Client: The target is a HEPN domain-containing protein from Rhodothermales: MSETSKSGEDPTEALLQKANQALDDASYLLEDDRVEAAMNRAYYAAFHAARAALLTEGEEPTSHAGILSRFSYHFVRTGRISEEVGKVLARAETDRNRADYDAFSVFEIQAAEDLVGDVSQFIEAVGQVIKNHRE

The starting nanobody is: QVQLQESGGGLVQPGGSLRLSCAASGSISSFLSTGWYRQDPGKGRELVALIFKSGSTRYAGSVKGRFTISRDNAKNTVYLEMSSLKPEDTAVYYCNAVLYSRGSGYQSFWGQGTQVTVSS

A model of the two together, with the target as the first chain:
């Protein structure tokens, strides 16, 4: 049985809700000075939103590299999402990897605030793409 | 509730300059981001420039080196200095602000837009 039909919600909207919730969690963590945790949540927010966009193209890549590649193909290279906004996925992944695996990395709260800002703009751009697809 | 009011648009010749202003009703130093988008008729809005709470900036590749975003926190105003304007910069320019609070979550606010036309 598919997990996507449990509440009767559209799977694309469910992923957008997960993206918005993860971004809210990131901001909550920043208010408590939990900088690395916030960056991790911002990364998941960006990737949930990217997956929502890819569902409108009938795609469900199973790896982070696949998500990056297919998102660029469908949305960035076509001009549907600007190159600067599209870079947020790679930026979020880089920052999350450093936070997770670099024992000596130190992140300033401003860097995490900037990442959250980048991701909020990314989610807005994705929302516009999804809205246009459905009209 | 934040209100944003753009001004400074107009008609200029190619190579000309304009300064757009966006006056906010709230304290812009507390906004997560403020910035400018532009829109051609029948198309989606395109990011032009952002300034974050930290002061960090982002620019679309098409405007890098020609446009500068800045802010004056005392006046609650964000500026876009546009130089070396090209016909493809013709659009309605919208100011955007994003806020976060624990009670309300993320809120995005938009101005009504100001027309910029670059034509010989």
């Amino acid at each position: 049985m598919s997990e996507t039909s449990k509440s009767g919600e559209d799977p694309t909207e469910a992923l957008l809700q997960k993206a918005n919730q993860a971004l809210d969690d990131a901001s909550y963590l920043l208010e408590d000075d939990r900088v690395e945790a916030a960056m991790n949540r911002a990364y998941y927010a960006a990737f949930h939103a990217a997956r929502a966009a890819l569902l409108t193209e009938g795609e469900e890549p199973t790896s982070h590299a696949g998500i990056l590649s297919r998102f660029s193909y469908h949305f960035v290279r076509t001009g549907r999402i600007s190159e600067e906004v599209g870079k947020v996925l790679a930026r979020a992944e880089t920052d999350r990897n450093r936070a997770d695996y670099d024992a000596f990395s130190v992140f300033e709260i401003q860097a995490a605030e900037d990442l959250v800002g980048d991701v909020s703009q990314f989610i807005e751009a994705v929302g516009q793409v999804i809205k246009n697809h459905r009209e | 509730q934040v209100q944003l009011q753009e001004s400074g648009g107009g008609l200029v010749q190619p190579g000309g300059s304009l300064r757009l202003s966006c006056a906010a009703s709230g304290s812009i130093s507390s906004f997560l981001s403020t910035g400018w988008y532009r829109q051609d008729p029948g198309k989606g809005r395109e990011l032009v420039a952002l300034i974050f709470k930290s002061g960090s900036t982002r620019y679309a590749g098409s405007v890098k080196g020609r446009f500068t975003i800045s802010r004056d926190n005392a006046k609650n105003t964000v500026y876009l200095e546009m130089s070396s304007l090209k016909p493809e910069d013709t659009a309605v320019y919208y100011c955007n602000a994003v806020l976060y609070s624990r009670g309300s979550g993320y809120q995005s606010f938009w101005g009504q837009g100001t027309q910029v036309t670059v034509s010989s």

Consultant: Every structure and binding effect here comes from prediction, so treat each as a plausible estimate rather than a measurement.

Client: What happens with S to Y at position 56 and R to N at position 58 of the binder?

Consultant: Predicted binding is greatly reduced, so the starting design remains the current lead. In its CDR2, S56 hydrogen-bonds to target D114 and R58 forms a salt bridge with target D118. The mutant has no reliable pose, so disruption of these polar pairings is only a likely explanation.

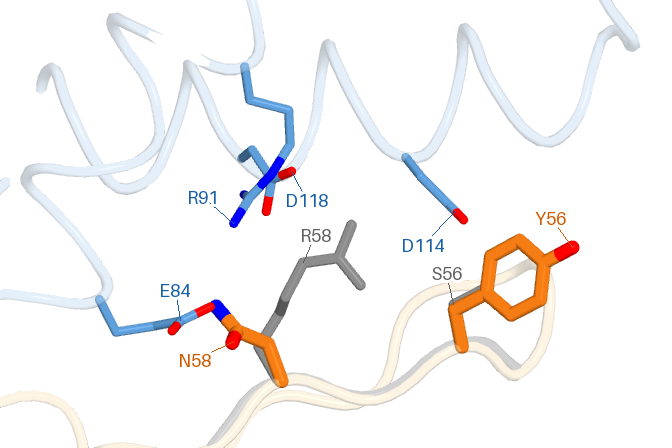
R to N at position 58 and S to Y at position 56, overlaid on the earlier pose near target E84, R91, D114 and D118, with old side chains gray, new ones orange and target residues blue. Throughout, dashed lines are the polar contacts of just the one model drawn; some don't hold up in repeat predictions, and the text doesn't count them.

Client: How about S to Y at position 33, Y to V at position 106 and S to Y at position 108?

Consultant: Predicted binding is improved, and all three changes carry forward. In CDR1, Y33 trades a hydrogen bond to target Q121 for packing against G117, S120 and Q121. In CDR3, V106 gives up contacts with target S27, V116 and S120, keeps L23 and adds a backbone hydrogen bond to D24. Binder Y108 rests against target S120 and E124, hydrogen-bonding to the S120 backbone where serine bonded to E124. The new rings may cover this helix better, though no single change can take the credit.

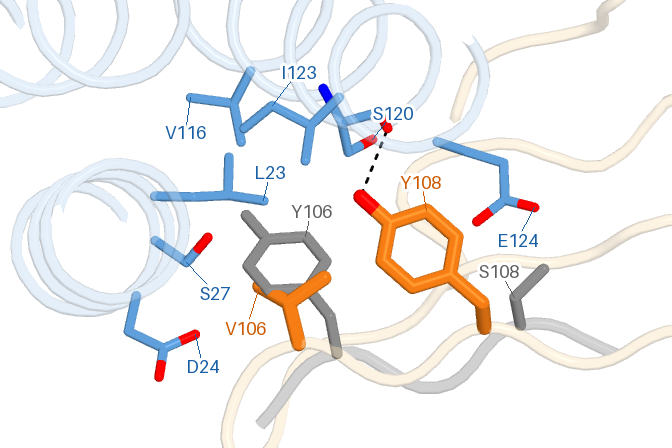
Y to V at position 106 and S to Y at position 108, with target L23, D24, S120 and E124.

Client: And T to M at position 34 with F to N at position 52?

Consultant: They sharply reduce predicted binding and are dropped. Binder T34 has no stable target contact, while F52 lies across target D114, G117 and D118. A small polar asparagine may cover that patch poorly, or methionine may disturb the fold. The mutant's placement is too uncertain to tell.

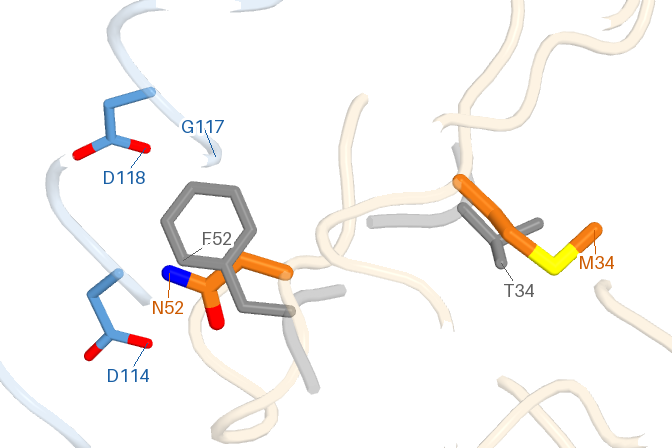
F to N at position 52 and T to M at position 34, with target D114, G117 and D118.

Client: What about S to N at position 56 and Y to L at position 100?

Consultant: Predicted binding is much reduced, and the current lead stays. Binder N56 keeps the hydrogen bond to target D114. But where Y100 spans target S27, Y28 and E31, leucine reaches only S27, and binder Y33 also loses target S120. The missing aromatic surface is the likelier cause.

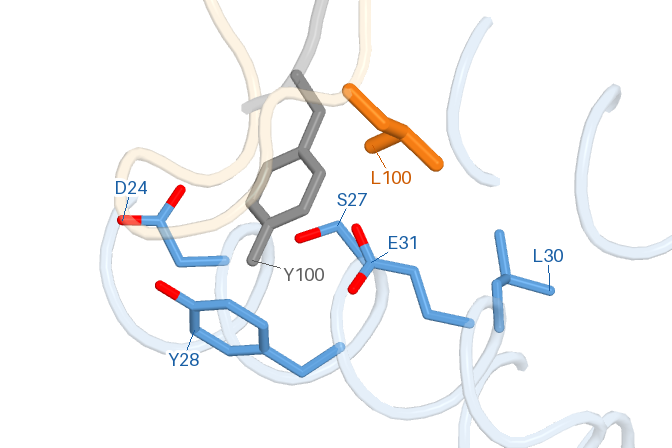
Y to L at position 100, with target S27, Y28 and E31.

Client: Suppose we combine Y to T at position 33, F to N at position 52 and R to L at position 102?

Consultant: That strongly reduces predicted binding, so none is kept. It removes both rings lying against target G117, along with the charge that pairs binder R102 with target E31. Any of these losses could matter, and no dependable pose emerges to separate them.

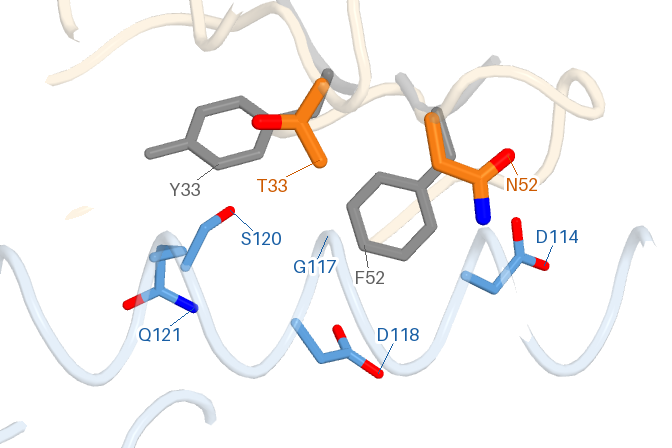
Y to T at position 33 and F to N at position 52, overlaid on the earlier pose near target D114, G117 and Q121.

Client: And Y to T at position 33, L to Q at position 50 and Y to H at position 108?

Consultant: Predicted binding is reduced, and the current lead holds. Binder T33 keeps target G117 but loses S120 and Q121, while binder Q50 only grazes Q121, where leucine packs. H108 still contacts target S120 and E124. Thinner packing around Q121 may be responsible, although binder Y37 gains contact there.

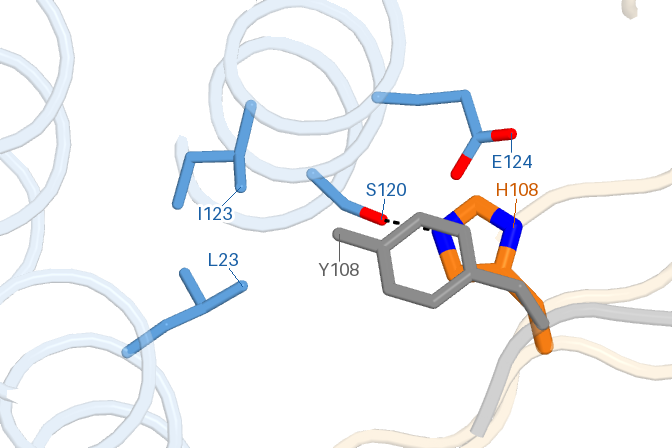
Y to H at position 108, with target L23, S120, I123 and E124.

Client: What do L to F at position 32 and R to V at position 58 do?

Consultant: Predicted binding is greatly reduced, and both are discarded. The mutant cannot be placed with confidence. Phenylalanine might crowd target V116, where binder L32 sits, and valine cannot replace arginine's salt bridge to target D118.

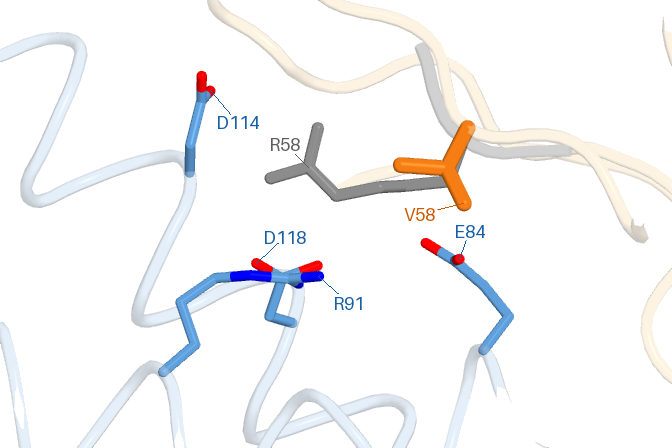
R to V at position 58, overlaid on the earlier pose near target E84, R91, D114 and D118.

Client: How about F to L at position 52 and S to T at position 101?

Consultant: This pair improves predicted binding and becomes the current lead. Binder L52 still covers target D114 and G117 but releases D118, and binder L47 gains target Q121. Position 101 makes no lasting contact either way. So position 52 needs no ring, and a smaller hydrophobic group may suit the surface left open by glycine.

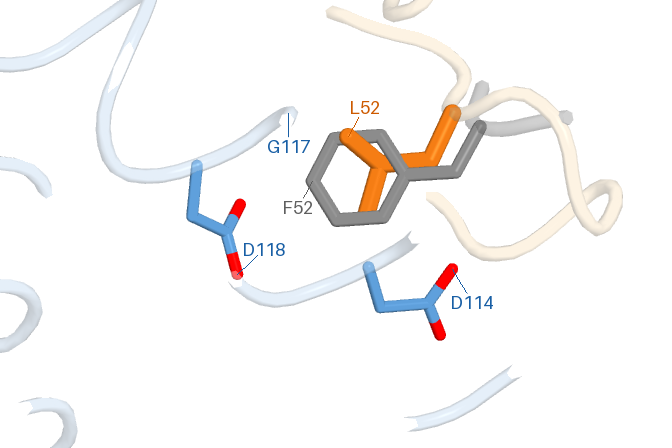
F to L at position 52, with target D114, G117 and D118.

Client: And Y to Q at position 33 with R to Q at position 58?

Consultant: Predicted binding is heavily reduced, so neither stays. No trustworthy pose results, but glutamine offers neither Y33's ring against target S120 and Q121 nor R58's charge for target D118. Every mutant replacing R58 so far fares badly, suggesting its salt bridge outweighs repulsion from nearby target R91, though each carries another change.

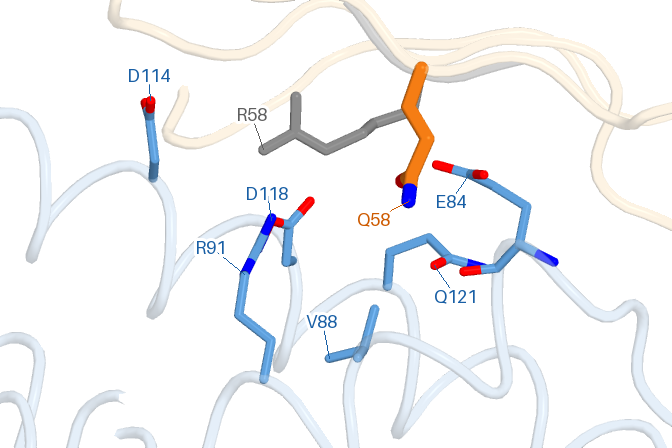
R to Q at position 58, overlaid on the earlier pose near target E84, R91 and D118.

Client: What about S to V at position 56 and V to P at position 106?

Consultant: They reduce predicted binding and are left behind. Valine lacks serine's hydroxyl and only brushes target D114. Proline keeps target L23 but loses the packing and backbone hydrogen bond to D24, consistent with its lack of an amide hydrogen. Binder R102 also loses its salt bridge to target D32.

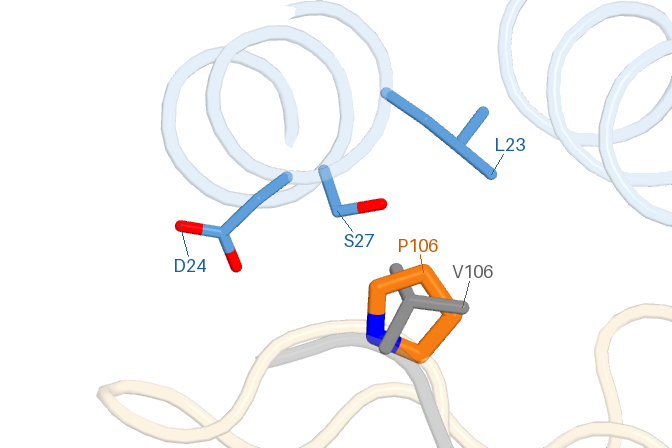
V to P at position 106, with target L23, D24 and S27.

Client: And S to R at position 30?

Consultant: Predicted binding is essentially unchanged, and S30 stays. Neither side chain at this CDR1 site engages the target steadily.

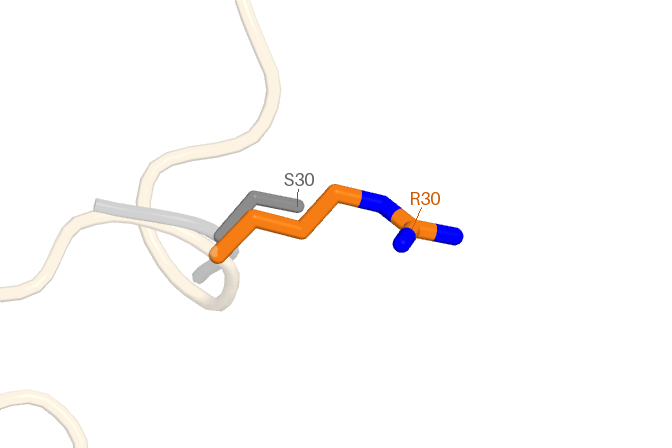
S to R at position 30, with no target residue close enough to draw.

Client: What about T to I at position 57?

Consultant: It leaves predicted binding about the same and is not adopted. Although its CDR2 neighbours both reach the target, neither threonine nor isoleucine here makes a persistent contact.

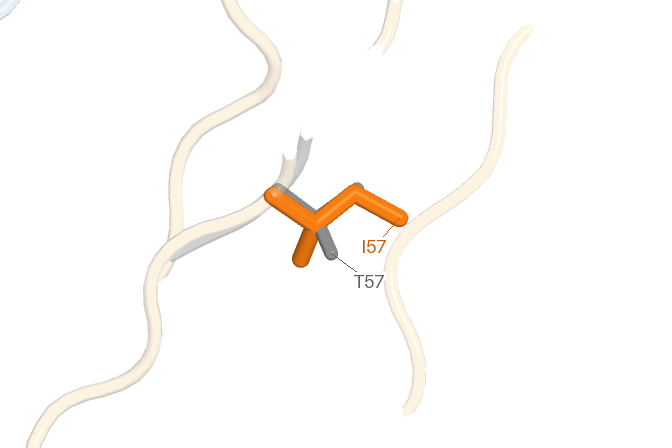
T to I at position 57, with no target residue close enough to draw.

Client: How do V to Y at position 106 and Y to S at position 108 fare?

Consultant: Restoring these starting residues reduces predicted binding, so the current lead stands. Binder Y106 still packs against target L23 and D24, exchanging the D24 hydrogen bond for bonds to S27 and the L23 backbone. But S108 loses tyrosine's hold on target S120 and E124, and binder W110 stops packing against E124. That suggests Y108 is worth more than Y106.

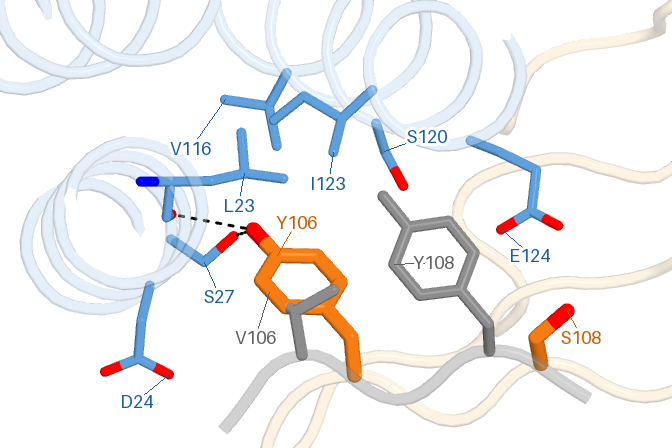
V to Y at position 106 and Y to S at position 108, with target L23, D24, S27, S120 and E124.

Client: And S to L at position 104?

Consultant: There is no appreciable shift in predicted binding, and S104 remains. Like serine, leucine at this CDR3 site finds no steady partner on the target.

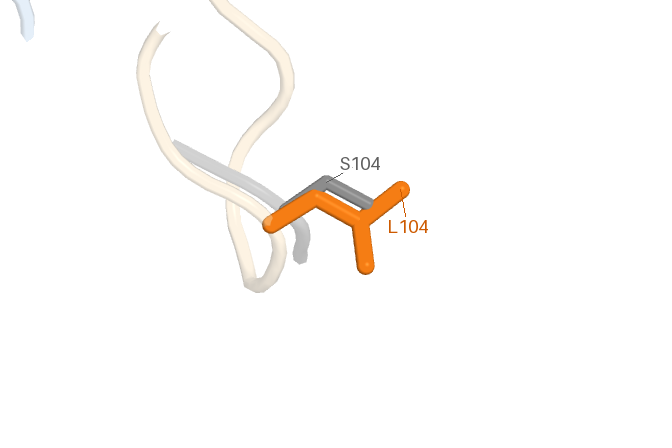
S to L at position 104, with no target residue close enough to draw.

Client: What does V to S at position 98 do?

Consultant: Predicted binding is improved, and the change is kept. In CDR3, valine only skims target S120, whereas serine hydrogen-bonds to it. Binder Y108 gains another bond to S120, though V106 loses its packing against target D24. A small hydroxyl probably suits this polar spot better than a hydrocarbon.

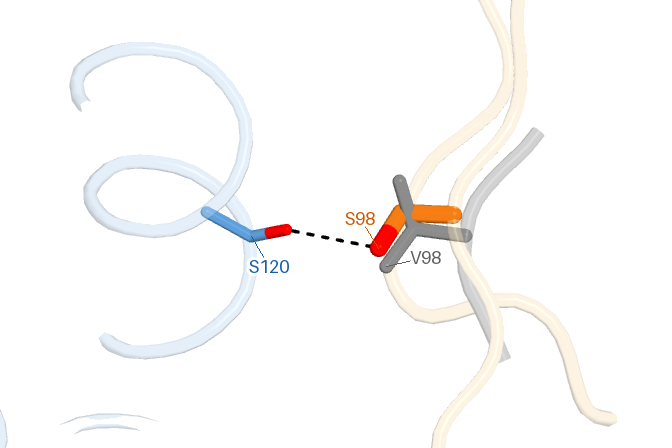
V to S at position 98, with target S120.

Client: Which design comes out best overall?

Consultant: That mutant, with predicted binding greatly improved over the start: QVQLQESGGGLVQPGGSLRLSCAASGSISSFLYTGWYRQDPGKGRELVALILKSGSTRYAGSVKGRFTISRDNAKNTVYLEMSSLKPEDTAVYYCNASLYTRGSGVQYFWGQGTQVTVSS

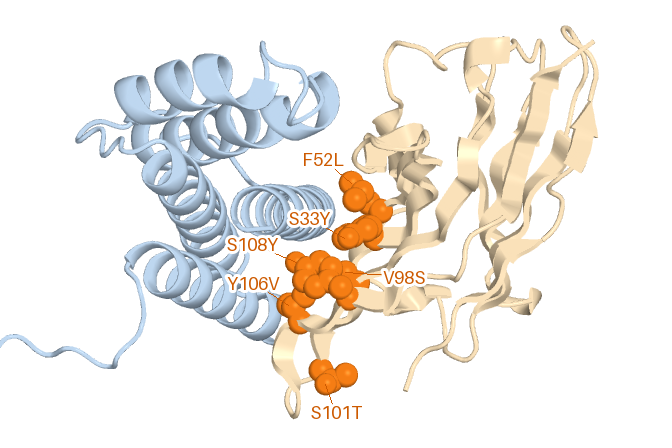
The whole final complex, target pale blue and binder pale orange, with side chains that differ from the start as orange spheres.

Client: So what does this target want from a binder?

Consultant: The predictions favor close packing around target G117, S120 and Q121, using binder tyrosines at 33 and 108 and leucines at 50 and 52, with serine at 98 bonding to S120. Framework Y37 and W110 bond to target Q121 and E124, though neither is varied.

They also favor partners for the target's acids: binder S54 and S56 for D114, R58 for D118, and R102 for E31 and D32. Along the target's helix from L23 to E31, they prefer a broad ring at binder position 100 and a backbone free to hydrogen-bond at 106.

They disfavor losing R58, asparagine at 52, proline at 106 and smaller residues at 33, 100 or 108, although these lessons all come from combined changes. The changes at binder positions 30, 57 and 104, which lack steady contacts, offer no clear predicted gain.